The target was a Bys1 family protein from Aureobasidium pullulans.

Target sequence: MHFSTFTAASVLALASSTFASKVAVKNNCPQDIFLQITRQDQSHTQQKIASNGGYFSEQLNGQGNSYGITKNQDYYSPNTPKLIWGASDSAGVVYYSLNNVDGNPFNGQSVKLTGNQQSCPAVTSVDGSTKACSNVNDFTLTLC

Starting minibinder: MEELVRELFKYLDEKGLEVREVEVSGQEPNEETLEEFMKKAEKSLEEQLKKLDKETAEKIRRMFKRILREIRRRKRRQ

Predicted complex (target, then binder):
Amino acid sequence: MHFSTFTAASVLALASSTFASKVAVKNNCPQDIFLQITRQDQSHTQQKIASNGGYFSEQLNGQGNSYGITKNQDYYSPNTPKLIWGASDSAGVVYYSLNNVDGNPFNGQSVKLTGNQQSCPAVTSVDGSTKACSNVNDFTLTLC
Amino acid sequence: MEELVRELFKYLDEKGLEVREVEVSGQEPNEETLEEFMKKAEKSLEEQLKKLDKETAEKIRRMFKRILREIRRRKRRQ
């Protein structure tokens, strides 16, 4: 009966970082994809993003985040092509890159990284270079 | 520092100004990469700033200058 009062305190703690960029992955491809999130401390999680409009988002937290995308679950196999989106938020700037590792899982398909403000135009090139944009943007990686 | 950078880029967006895709040479975020980003961002706006009213262009240049001075101050402490 009394434990329902504790939920308000946890919401306040989560709201303390409301100014950080949102990062999102939208899967318009006809296949399911798998998102491996790796943090700076090397901890990781994996989840499926459904085909035909599946969506993931989170608030970008700090440096050393990796959003690795594959078309199968075997992320660490050298036979699994990967699209890796690296992102770090530091001092109001998001530093990011797109790399293919072990092949291109989206060969012949569209890959587009967009910011939601005019100060961060779209990126469609996967070339491993480090790009930077203000963290006033939210970022969406749209596949297909 | 974050607050100053965010204030500038919110203002640039309000004015419809576009910072072109900025590529930095270092992979690790630090004072050098932040300075590189800020200098390249300002340079990418140069032609757009010439087309603005004098007051707005001067305000934007002051905001860039304030951030660059703070970066240089932090570098001297290291």

All structures and changes in binding described here came from computer prediction, with nothing measured at the bench.

The first design, P29D, was predicted to weaken binding severely. In the starting binder, which served as the template, P29 sat in a loop and rested against the target's Q63, S90 and Y95. With aspartate there, the binder could not be placed reliably. Proline offers a nonpolar ring and stiffens the backbone, and either property may have been missed.

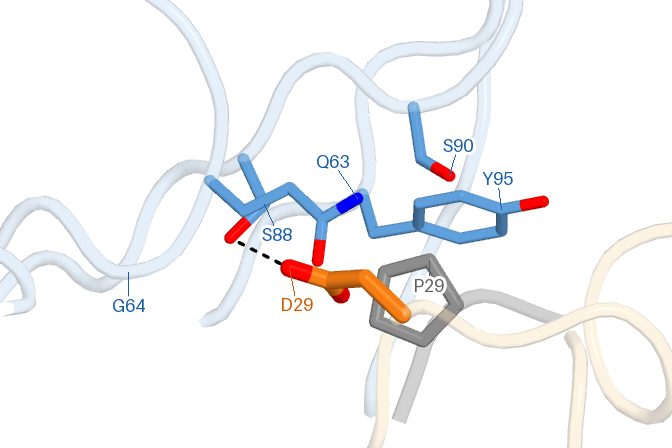
P29D, with the old side chain in gray, the new one in orange and the target's Q63, G64, S88, S90 and Y95 in blue. Dashes in these pictures mark polar contacts in a single prediction; some don't hold up in repeat predictions, and the text doesn't count them.

R6I with P29N came out far behind the template in the prediction. R6, on the binder's first helix, had lain against the target's F19, N135 and V136 and made hydrogen bonds to F19 and N135. Isoleucine cannot form such bonds with its side chain, and asparagine again removed the ring at position 29. The binding arrangement became uncertain, and either substitution could have been responsible.

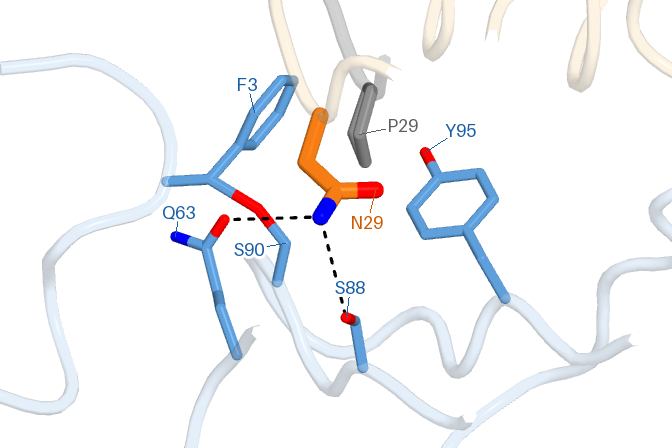
P29N near the target's F3, Q63, S88, S90 and Y95.

Pairing L17M with Q27E was predicted to weaken binding sharply. Both were loop residues at the fringe of the interface: L17 grazed the target's Q118 and S119, and Q27 its T130. One substitution made a nonpolar side chain more flexible and the other added a negative charge. No dependable complex emerged, a result those faint contacts did not explain.

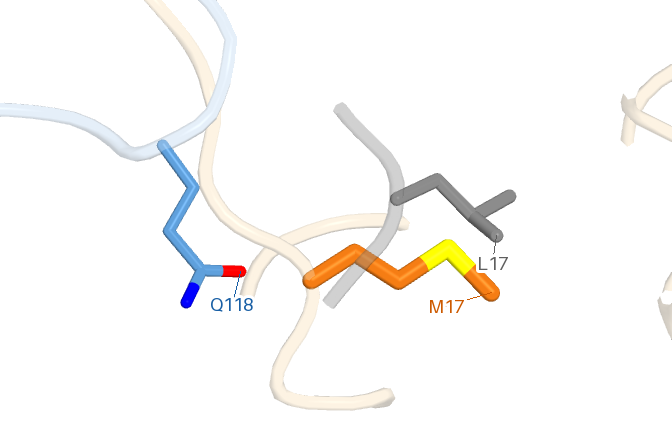
L17M laid onto the template's pose, beside the target's Q118.

The design carrying R6Q and E21Y came out behind in the prediction. Glutamine at 6 kept a hydrogen bond to the target's N135 and contact with V136, but lost arginine's hold on F19 and the N135 backbone. In a binder loop, E21 had rested on the target's V123 and formed a salt bridge with K131, whereas tyrosine only brushed P121. The binder's F9 also slipped off the target's V136, so the damage was spread over several sites.

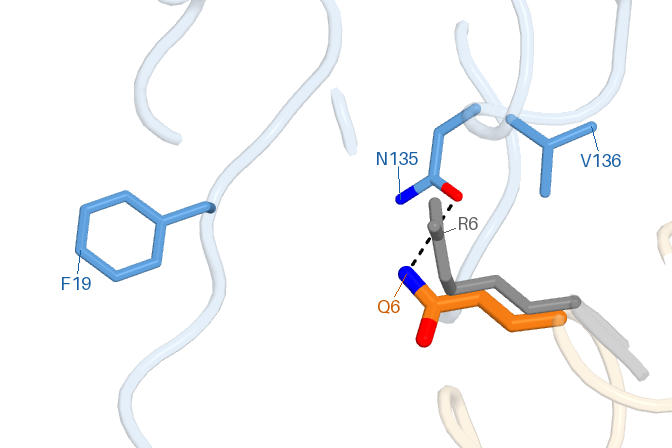
R6Q with the target's F19, N135 and V136.

E18T together with E21R was also predicted to weaken binding. The binder's loop residue E18 had leaned on the target's Q118, and the shorter threonine just skimmed Q118 and S119. Arginine at 21 gave up the target's V123 and K131 for a faint touch on P121, perhaps because its positive charge was unwelcome near the lysine. Once more, the binder's F9 lost the target's V136.

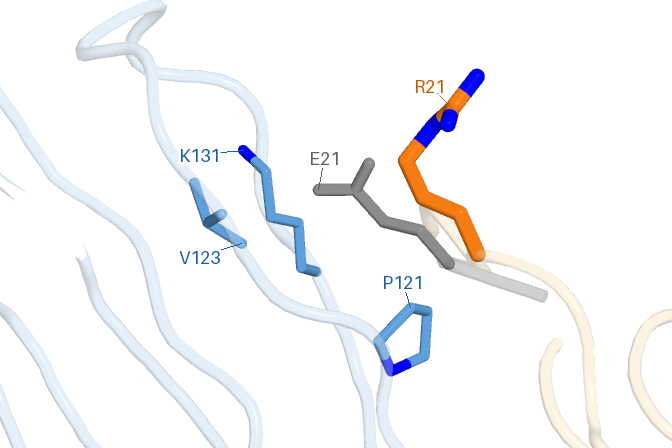
E21R with the target's P121, V123 and K131.

With V19Y, predicted binding weakened greatly. The binder's V19, in the same loop, had made only light contact with the target from Q118 to P121. Tyrosine settled against the target's S119 and C133 and hydrogen-bonded to the S134 backbone, but the binder's F9 lost V136. The large ring may have gained its contacts by disturbing the fit of the first helix.

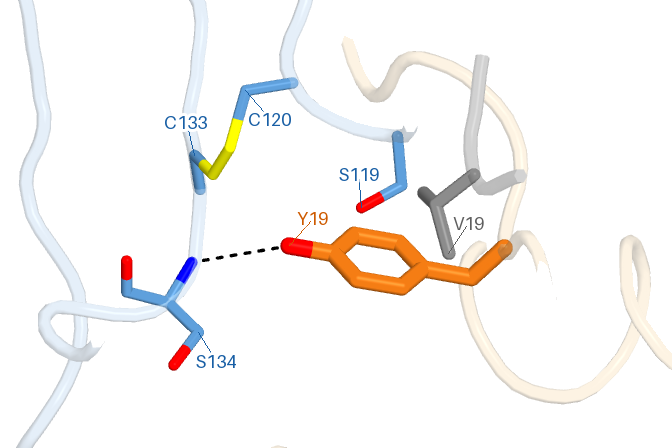
V19Y among the target's S119, C120, C133 and S134.

F9I combined with E18Y fell far behind in the prediction. From the first helix, F9 had covered the target's S134 and V136, a span that the smaller, branched isoleucine might struggle to match. Tyrosine meanwhile put a bulky ring where E18 had met the target's Q118. The complex was too uncertain to show which change mattered.

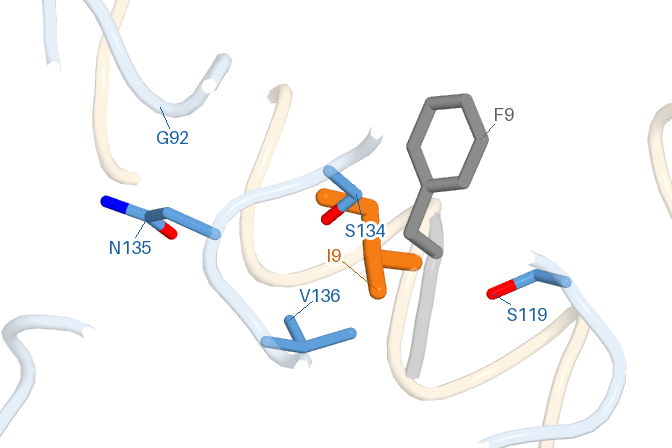
F9I superimposed on the template's pose, with the target's G92, S119, S134, N135 and V136.

D13E and F37Y, made together, were predicted to weaken binding badly, despite their chemical similarity to the originals. D13, on the first helix, had touched the target's Q117 and hydrogen-bonded to both the side chain and backbone of S119. F37, on the second helix, had pressed against the target's V93, A132 and C133. No trustworthy arrangement was found. An extra carbon could have misaligned the hydrogen bonds, or the added hydroxyl could have fitted poorly on that largely nonpolar patch.

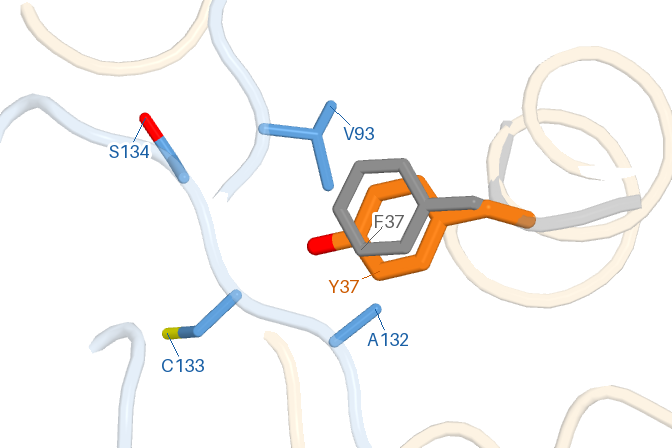
F37Y laid onto the template's pose, near the target's V93, A132, C133 and S134.

L34A came out a long way behind in the prediction. This second-helix residue hydrogen-bonded to the target's Y95 through its backbone, and alanine kept that bond. The losses appeared on the first helix, where V5 left the target's G92, R6 lost its bond to the N135 backbone and F9 left V136. The leucine side chain may therefore have helped hold the binder's helices in position.

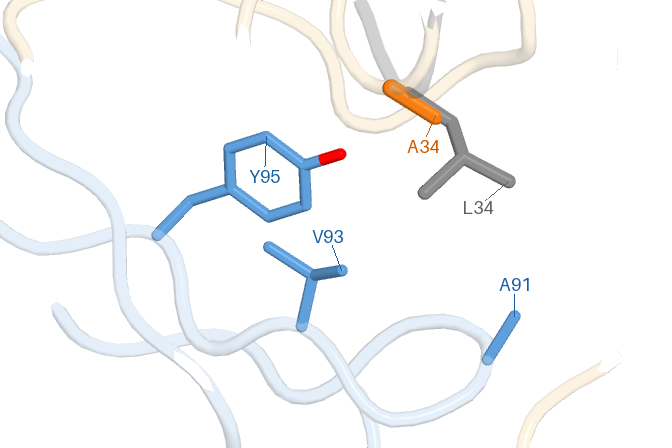
L34A with the target's A91, V93 and Y95.

Predicted binding was weaker with E2P. At the start of the first helix, E2 had touched the target's A91 and G92 and hydrogen-bonded to N135, though it lay near the like-charged D89. Proline removed that potential repulsion but retained only the A91 contact. The binder's V5 also lost G92, and R6 lost its hydrogen bonds to N135, suggesting that glutamate helped seat this end of the helix.

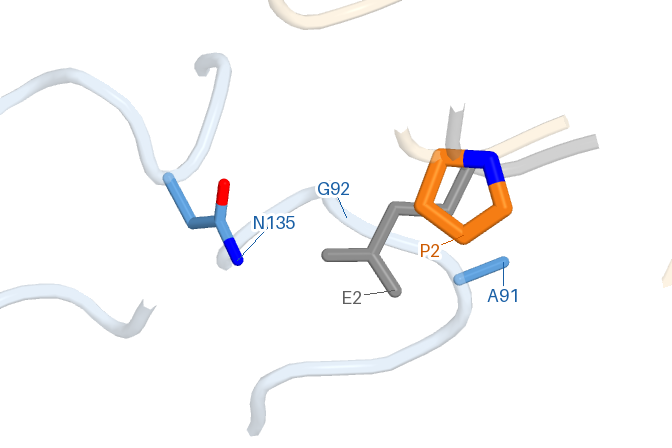
E2P beside the target's A91, G92 and N135.

F9L with L17S was predicted to weaken binding considerably. Leucine stayed hydrophobic but lacked the flat ring that had covered the target's S134 and V136, while serine put a small polar group in the loop near the target's Q118 and S119. The binder's placement was again unreliable. Both designs that removed F9 had now fared poorly, though each carried a second substitution.

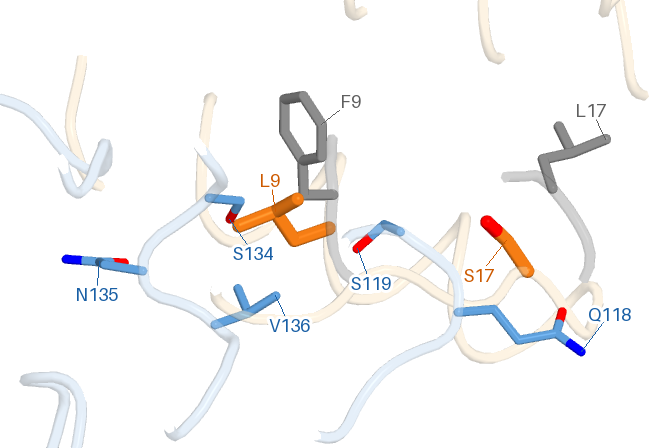
F9L and L17S overlaid on the template's pose, with the target's Q118, S119, S134, N135 and V136.

Q27L landed far behind the template in the prediction. Glutamine and leucine alike made only glancing contact from this loop to the target's T130. Swapping a polar amide for a greasy side chain gained nothing there, and the contacts left the large drop unexplained.

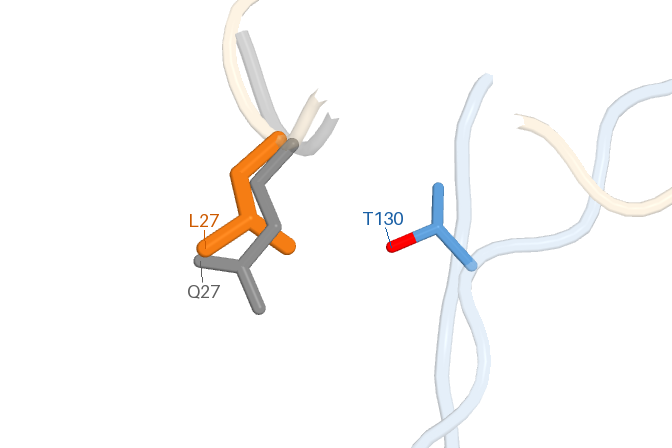
Q27L next to the target's T130.

E21L was predicted to strengthen binding, and this design became the template. Leucine gave up the salt bridge to the target's K131 but still lay against K131 and V123, and added P121. Elsewhere, the binder's F9 reached the target's S119 and T33 gained a hydrogen bond to Y95, while E23 rested less closely on S129. Proline, valine and the carbon stem of lysine form a nonpolar surface that plausibly suited leucine. The larger tyrosine and arginine, each tried alongside another substitution, had not settled onto it.

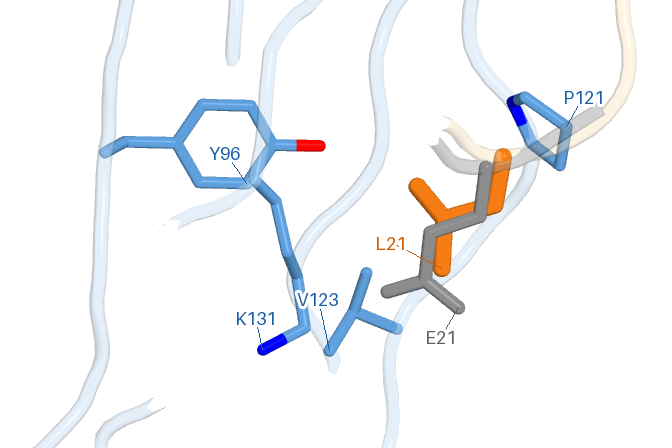
E21L with the target's Y96, P121, V123 and K131.

On this new template, L12I was predicted to weaken binding drastically. L12, in the first helix, had no consistent contact with the target, yet the variant could not be positioned with confidence. Isoleucine branches closer to the backbone than leucine and can alter how a helix packs, but the interface contacts offered no explanation.

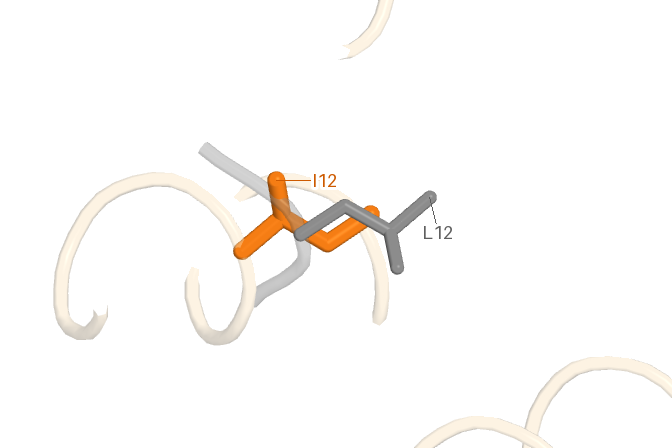
L12I laid onto the template's pose, with no target residue close enough to draw.

R6F plus T33R came out well behind in the prediction, by a large margin. Phenylalanine could not reproduce R6's hydrogen bonds to the target's N135. On the second helix, a long, charged arginine replaced the compact threonine that had touched and hydrogen-bonded to the target's Y95. Either change could have upset the complex, which no longer had a reliable arrangement.

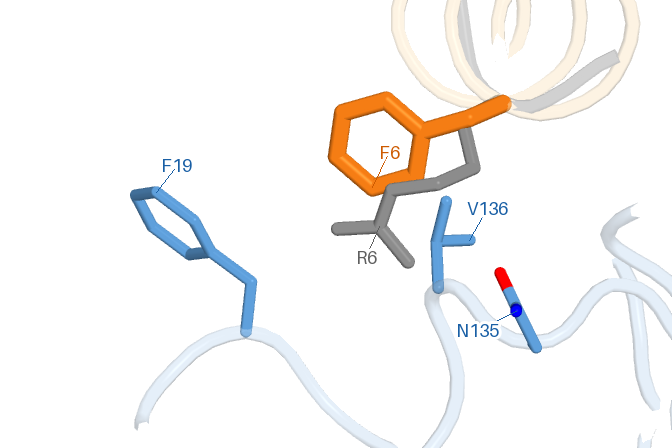
R6F superimposed on the template's pose, near the target's F19, N135 and V136.

The design with R20K and T33S came out ahead in the prediction and took over as the template, retaining L21. Lysine kept the positive charge at loop position 20 and, like arginine, only grazed the target's P121. Serine dropped a methyl group while preserving the contact and hydrogen bond with the target's Y95. With the contacts essentially unchanged, the gain could not be traced to either substitution.

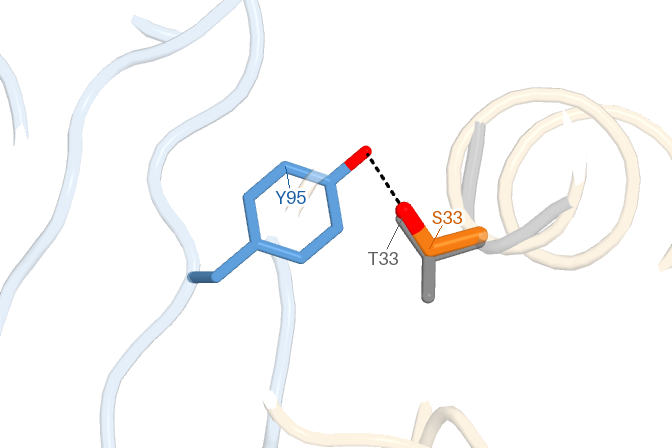
T33S beside the target's Y95.

L12I, this time with A41V, was predicted to strengthen binding, and both substitutions joined the template. I12 lightly touched the target's S119, while position 41, on the second helix, made no steady target contact as alanine or valine. The larger valine may have complemented isoleucine within the binder's own fold. However, K20 and S33 had also arrived since L12I was tried alone, so the reversal could not be credited to V41. It did suggest that the effect of isoleucine depended on the rest of the binder.

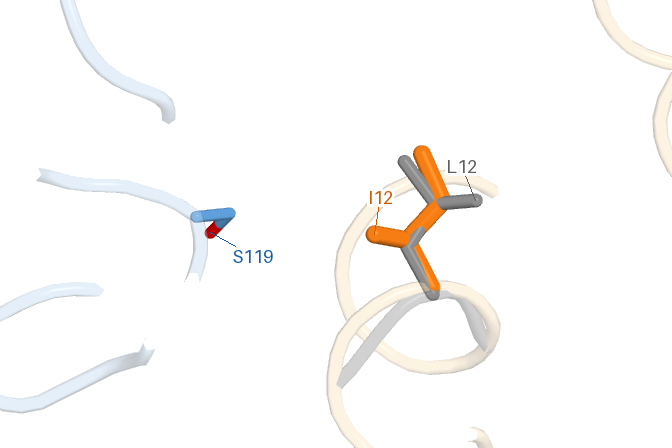
L12I near the target's S119.

K10E with N30S was predicted to weaken binding steeply. K10, on the first helix, had lain against the target's V136, and glutamate both shortened that side chain and reversed its charge. Serine trimmed the loop residue N30, which had only brushed the target's Y95. The prediction gave no dependable complex, leaving the separate effects unresolved.

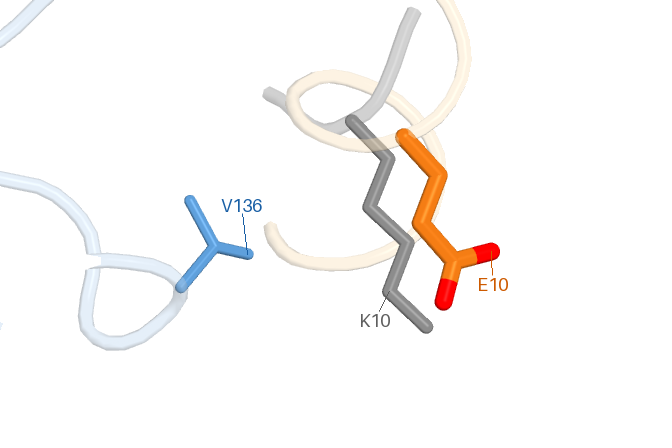
K10E overlaid on the template's pose, beside the target's V136.

The best design was therefore the one carrying L12I, R20K, E21L, T33S and A41V. It came out far ahead of the starting binder in the prediction, with a confidently modelled interface.

Final sequence: MEELVRELFKYIDEKGLEVKLVEVSGQEPNEESLEEFMKKVEKSLEEQLKKLDKETAEKIRRMFKRILREIRRRKRRQ

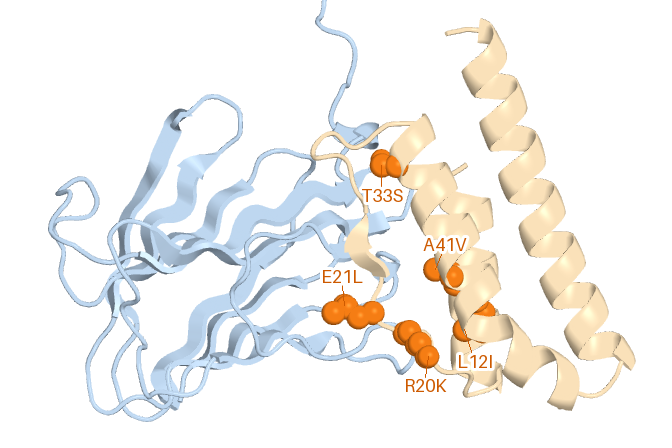
The whole final complex, with the target in pale blue, the binder in pale orange and the side chains that differ from the start as orange spheres.

Against this target, the predictions favored a binder that laid a short strand along the target's own, with the backbones of V22 and V24 hydrogen-bonded to the target's A132 and T130. Next to that strand, they favored a medium-sized hydrophobic residue at binder position 21, where leucine on the target's P121, V123 and K131 did better than a salt bridge. Around the target's Y95, the preferred arrangement had nonpolar V24, proline at 29, a small hydroxyl-bearing residue at 33 and leucine at 34, with the ring of F37 nearby on the target's V93, A132 and C133.

On the first helix, the favored design kept glutamate at 2 and arginine at 6 for hydrogen bonds to the target's N135, phenylalanine at 9 and lysine at 10 against V136, and aspartate at 13 for hydrogen bonds to S119. The support for positions 6, 9, 10, 13 and 37 was less direct, since each was changed only as part of a pair.

The predictions argued against aspartate at 29, proline at 2, alanine at 34, a bulky ring at 19 and leucine at 27. They also disfavored designs that loosened the first helix from the target's G92, N135 and V136, even when new contacts formed elsewhere. Isoleucine at 12 was favored only in the company of K20, S33 and V41, so those residues would be best carried forward together.